Shaping a nanobody against a bacterial macro domain protein

Our target is a macro domain-containing protein from bacteria. The site is a patch of loops, with neighbouring helices and a strand, that mixes hydrophobic side chains, glycines and a few polar groups.

Here is the target: MTHEISVGEIFVFGSNEAGRHGKGAALHAVKNYGAVRGCGFGLQGQSFAIPTKDKTITTLSIDRIRTYVDRFIDFARSNPDMRFFVTALGTGLAGLSHTDMAPLFAKAPDNCRLPPEWVEILAATERH

And here is the starting nanobody: EVQLLESGGGLVQPGGSLRLSCAASGFTIYWFTMSWVRQAPGKGPEWVSGISGIGDITYYADSVQGRFTISRDNSKNTLYLQMNSLRAEDTAVYYCARNLPLYNPRTGVSFLILSRGQGTLVTVSS

Predicted starting complex, target first:
Amino acid sequence: MTHEISVGEIFVFGSNEAGRHGKGAALHAVKNYGAVRGCGFGLQGQSFAIPTKDKTITTLSIDRIRTYVDRFIDFARSNPDMRFFVTALGTGLAGLSHTDMAPLFAKAPDNCRLPPEWVEILAATERH
Amino acid sequence: EVQLLESGGGLVQPGGSLRLSCAASGFTIYWFTMSWVRQAPGKGPEWVSGISGIGDITYYADSVQGRFTISRDNSKNTLYLQMNSLRAEDTAVYYCARNLPLYNPRTGVSFLILSRGQGTLVTVSS
Repeated sequence: MTHEISVGEIFVFGSNEAGRHGKGAALHAVKNYGAVRGCGFGLQGQSFAIPTKDKTITTLSIDRIRTYVDRFIDFARSNPDMRFFVTALGTGLAGLSHTDMAPLFAKAPDNCRLPPEWVEILAATERH
Repeated sequence: EVQLLESGGGLVQPGGSLRLSCAASGFTIYWFTMSWVRQAPGKGPEWVSGISGIGDITYYADSVQGRFTISRDNSKNTLYLQMNSLRAEDTAVYYCARNLPLYNPRTGVSFLILSRGQGTLVTVSS
């Protein structure tokens, strides 16, 4: 799926803990946004990696992904002058659903542009 | 709040050495491309040196290559510039900067300054 970011937005993508960046959004980030092989988490070029799989390419538990997402959210909150384009990470090769992933981003600050599907899920959850 | 605080400037004779420090707070320098920019009296800003976040790749302007060394200590959240073989033309206010690389598929990468400090004066004079 083609990813279109606005000028200056940080491309946030799903990775593995080893930073192989061999397929999907991670390979796209290497080719286009300066992602660094060997680096599974964090800011790299004009991109930010959030692991959804371990070093053997097995999907992480939701609780372990939440730990990485919390660190991303802290980073985003601490850098309000940056803008983040968050892909639907975890819902591709990692095989998780939008309903698995969206709640992890409930506390994302306003400088994070979330997938429309996640915005809908978060809005429905708050109405309850 | 992001803060960058430069220190280590002063008066030095030609051929001498100085080491500049930049103490960062409010962010972790490990993640960011960091740079030194200088501004001589009556002149515009001149990029001096940079160091990438991940990978520690260093870059130097031609005018300082071989004389200056950029480095950082992530445990102290501090960026350094070792300046050797100083010349009168190195006289300037030196600023530490936090950068974001911007990738353009047609023109390559550029470095946006997100923040910088207030600077430290280096004077090279007999």

Every structure and outcome here is a computational prediction, with no experiment behind it. Residues are numbered sequentially, not by an antibody scheme.

At the outset, the binder's Trp31 and Phe32, in CDR1, rest against target Leu43 and Phe75. CDR2 meets target Cys39, while CDR3 spans from target Tyr33 to Asp81. Each trial mutates the best binder so far, the working design, and is compared with it.

Consider I54P+Y103F+T107G. Predicted affinity is raised, and this becomes the working design. In CDR2, Pro54 touches target Cys39 as isoleucine did. In CDR3, Phe103 keeps tyrosine's contacts with target Tyr33, Gly34 and Gln46, including a backbone hydrogen bond to Gln46, and adds Gly45. Binder position 107 has no lasting contact either way. Shedding the hydroxyl may suit the ring's surroundings, but no single mutation can take the credit.

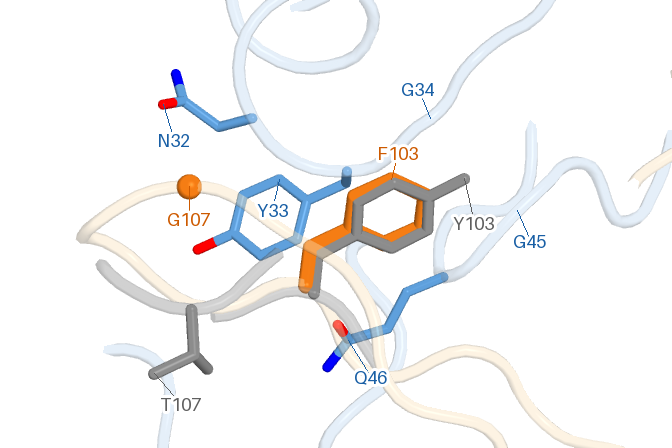
Y103F+T107G with target Tyr33, Gly45 and Gln46, showing old side chains in gray, new ones in orange and target residues in blue. Throughout, dashed lines are the polar contacts of just the one model drawn; the text follows the consensus of the predictions, so the two can differ.

Next, P54I+R106G on the binder: predicted binding is sharply down. No reliable complex emerges, so we cannot tell whether the contact with target Cys39 survives. Binder Arg106 had no stable contact, but since Ile54 was tolerated earlier, perhaps a second glycine beside Gly107 leaves CDR3 too flexible.

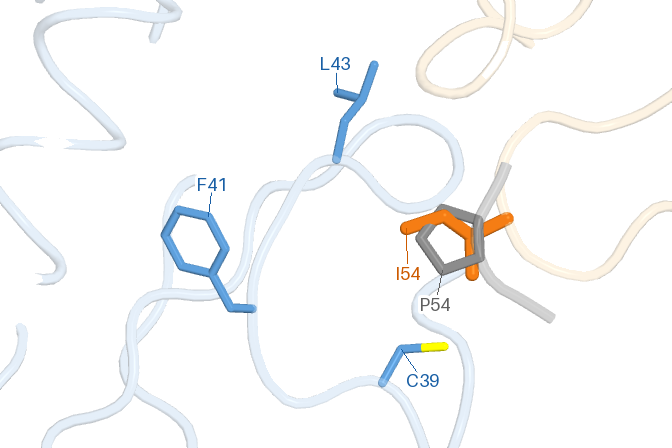
P54I with target Cys39, Phe41 and Leu43.

The R98K+L100F+F103Y variant should bind far less tightly, and its placement is uncertain. In the working design, Arg98 hydrogen-bonds to target Asn79 and forms a salt bridge with Asp81, while the binder's Leu100 lies against target Ile10. Lysine keeps the charge but lacks arginine's broad hydrogen-bonding head, though either of the other CDR3 mutations could also matter.

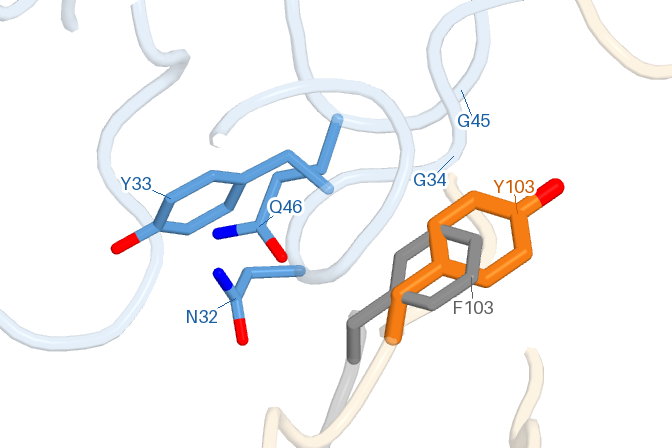
F103Y, overlaid on the earlier pose, with target Tyr33 and Gln46.

The complex with the N99S+L112R variant is predicted to hold together far less tightly, with no dependable arrangement. Neither CDR3 position had a steady hold on the target, so contacts do not explain this.

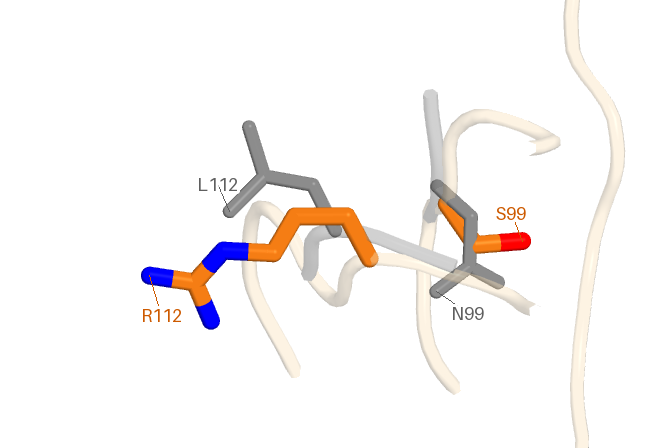
N99S+L112R, overlaid on the earlier pose, with no target residue near enough to draw.

Consider G55M+P101N+F103I. Modelled affinity is greatly lowered, and the binder finds no clear seat. Its Gly55 had grazed target Val36, and its Pro101 and Phe103 both lay against target Gly45. Losing a rigid proline and a flat ring together may spoil the fit of CDR3.

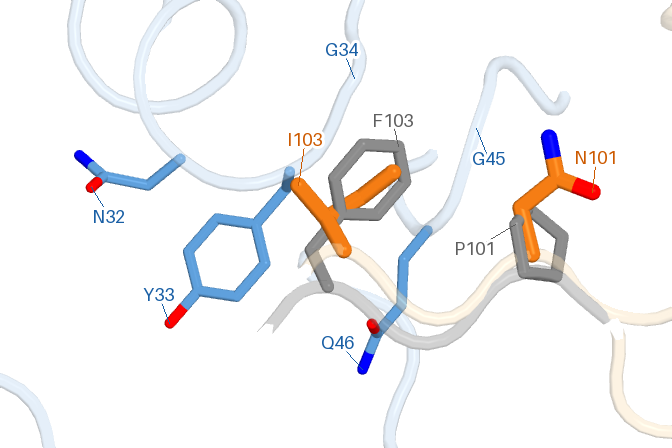
P101N+F103I with target Tyr33, Gly45 and Gln46.

Now G55V+N99S: predicted binding is sharply up, and we carry both forward. Where glycine only brushed target Val36, the binder's Val55 packs against it, plausibly burying hydrophobic surface on both sides. Binder Ser99 makes no steady contact, and it also appeared in a losing pair. Valine is thus the likelier cause, although the trial does not isolate it.

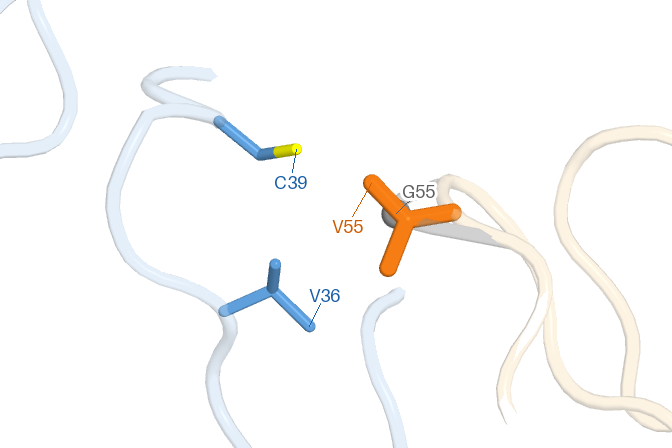
G55V with target Val36 and Cys39.

The R98G+P101E variant should bind much more weakly, and it yields no trustworthy pose. Glycine cannot replace arginine's bonds to target Asn79 and Asp81, and glutamate puts a charge where proline met target Gly45. Either could be costly.

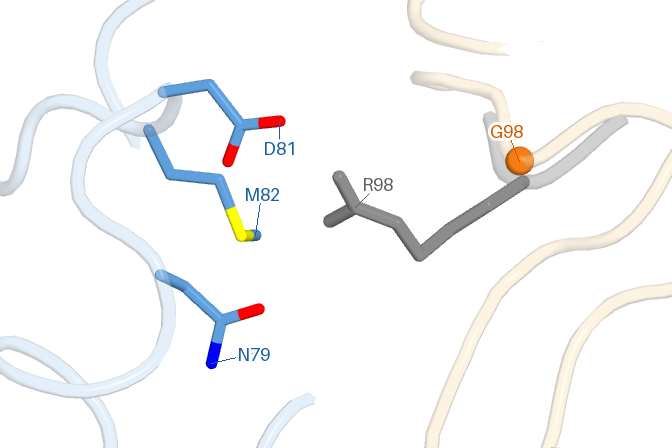
R98G, overlaid on the earlier pose, with target Asn79, Asp81 and Met82.

The complex with L102N+F103Y+L114F is expected to be less tight. In CDR3, Asn102 trades leucine's packing against target Gly8 for hydrogen bonds to that residue's backbone and to target Gln46. Binder Tyr103 loses target Gly45, and binder Phe114 reaches target Asp81 as well as Met82. The new hydrogen bonds may not repay the cost of stripping water from polar groups.

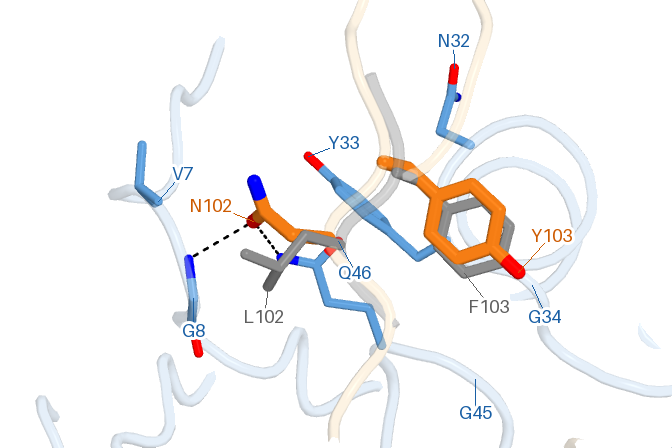
L102N+F103Y with target Gly8, Tyr33 and Gln46.

Consider F32M+S110T+L112R. Computed affinity is raised, and all three join the working design. Binder Phe32 touched target Leu43, Phe75, Asn79 and Met82, whereas the more flexible methionine keeps only Met82. In CDR3, position 110 still has no regular contact, and Arg112 just skims target Gly8. These contacts do not explain the gain. Notice that L112R earlier belonged to a losing pair, so context seems to matter.

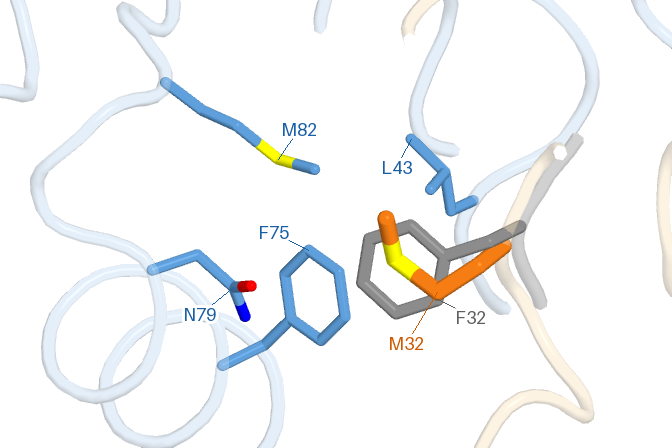
F32M with target Leu43, Phe75, Asn79 and Met82.

G53P+F103M on the binder: predicted binding is far down, and the pose changes. In CDR2, position 53 goes from brushing target Leu43 and Gln44 to backbone hydrogen bonding with Gly40 and Phe41. Binder Met103 retains only target Gly34, now with a backbone hydrogen bond. The aromatic ring may have helped anchor the earlier orientation, or proline may reshape CDR2.

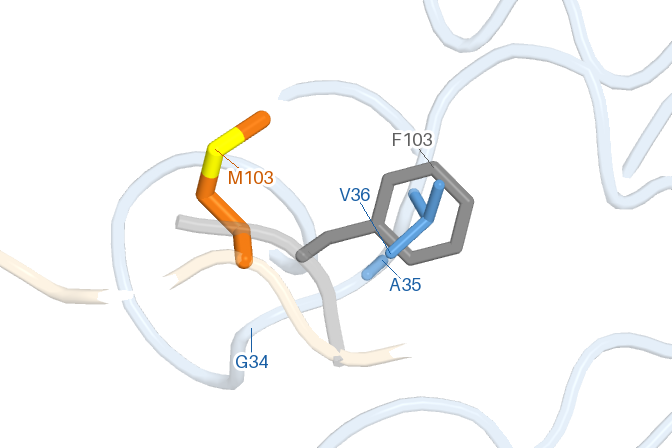
F103M, with the old binder overlaid on the new pose, beside target Gly34, Ala35 and Val36.

The M32F+F103Y variant should bind less tightly. Binder Phe32 regains target Leu43 and Phe75, and binder Tyr103 adds target Asn32 to its existing partners. Restoring these starting residues broadens contact without helping, so contact alone is a poor guide here.

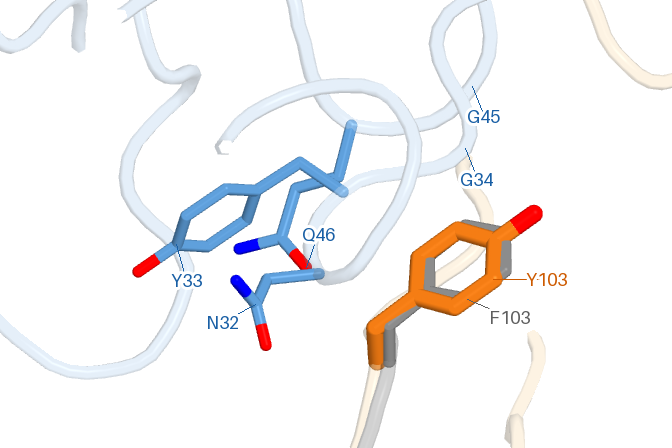
F103Y with target Asn32, Tyr33 and Gln46.

The complex with L100V+F103Y is modelled as less tight. The binder's shorter Val100 meets target Met82 instead of Ile10, its Tyr103 keeps the same partners, and its Leu114 picks up target Asp81. Leucine's reach may matter, but so may the tyrosine hydroxyl, which recurs in weaker variants.

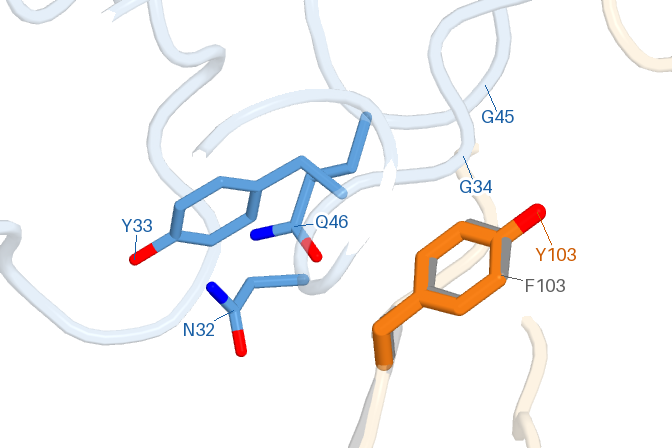
F103Y with target Tyr33, Gly34, Gly45 and Gln46.

Consider M32F+V55A+I57K. Predicted affinity is greatly lowered. Binder Phe32 exchanges target Met82 for Leu43 and Phe75. In CDR2, Ala55 and Lys57 lose touch with target Val36, and Pro54 shifts onto it from target Cys39. The binder's Trp31 also loses target Phe75, and its Arg98 loses the salt bridge. Weakening the hydrophobic face of CDR2 may unsettle the whole interface.

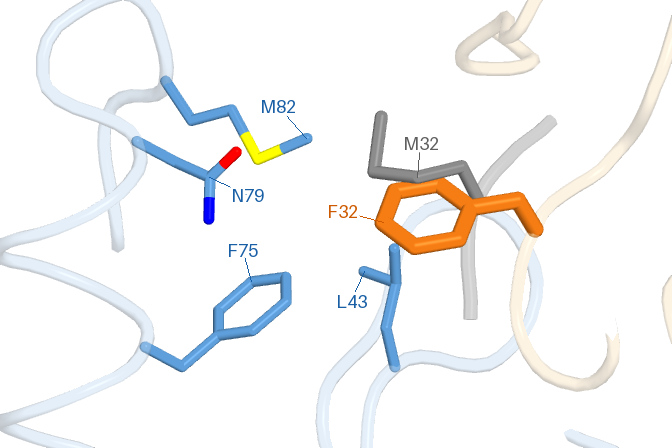
M32F with target Leu43, Phe75 and Met82.

Now M32I+R98Y+L100V: expected binding is steeply down, with no credible docking. These positions had engaged target Met82, Asn79, Asp81 and Ile10. Tyrosine cannot supply arginine's charge, a plausible cause, though the other mutations may contribute.

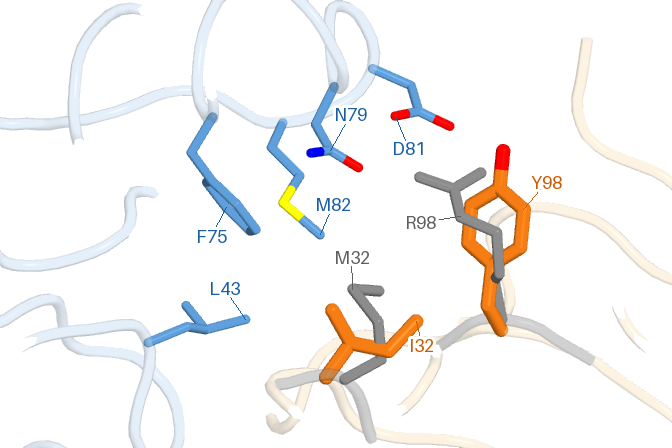
M32I+R98Y, overlaid on the earlier pose, with target Asn79, Asp81 and Met82.

The V55L+L102Y variant should bind far less tightly. Binder Leu55 keeps target Val36 and adds Cys39, while position 102 moves from target Gly8 to Ser6. One or both larger side chains may fit less well.

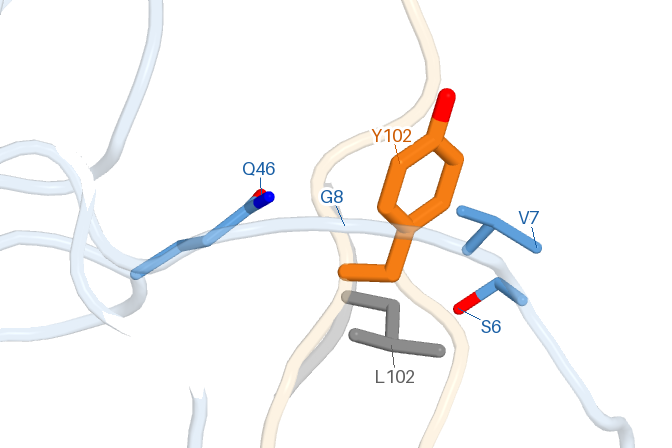
L102Y with target Ser6, Gly8 and Gln46.

The best design overall therefore carries F32M+I54P+G55V+N99S+Y103F+T107G+S110T+L112R. It is predicted to bind far better than the start, through a confidently modelled interface.

Here is its sequence: EVQLLESGGGLVQPGGSLRLSCAASGFTIYWMTMSWVRQAPGKGPEWVSGISGPVDITYYADSVQGRFTISRDNSKNTLYLQMNSLRAEDTAVYYCARSLPLFNPRGGVTFRILSRGQGTLVTVSS

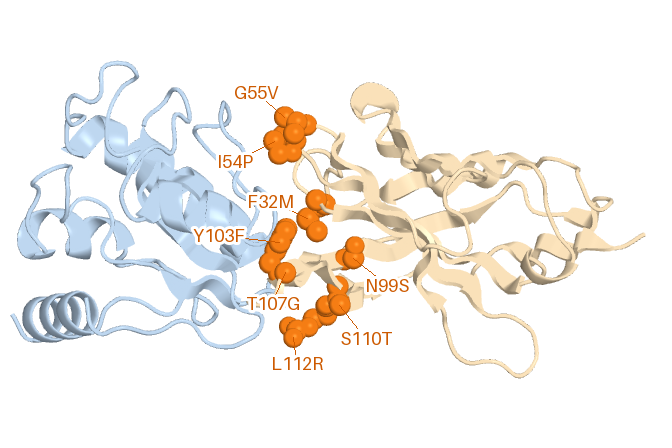
The whole final complex, with the target pale blue, the binder pale orange and side chains that differ from the start as orange spheres.

So what does this target want? Because mutations came in groups, each preference is an inference. In CDR1, the predictions favor keeping Trp31 against target Phe41, Gly42, Leu43 and Phe75, with a flexible Met32 beside target Met82. In CDR2, they favor compact hydrophobic residues: Pro54 against target Cys39 and Gln44, and Val55 against target Val36.

In CDR3, they favor Arg98 for target Asn79 and Asp81, and leucines at 100, 102 and 114 for target Ile10, Gly8 and Met82, respectively. They also favor the binder's Pro101 over target Gly45, and its Phe103 ring against target Tyr33, Gly34, Gly45 and Gln46. They disfavor variants that replace the binder's Arg98, Pro101 or Phe103, resize its Val55 or Leu100, or put a polar group at 102, even when new contacts appear.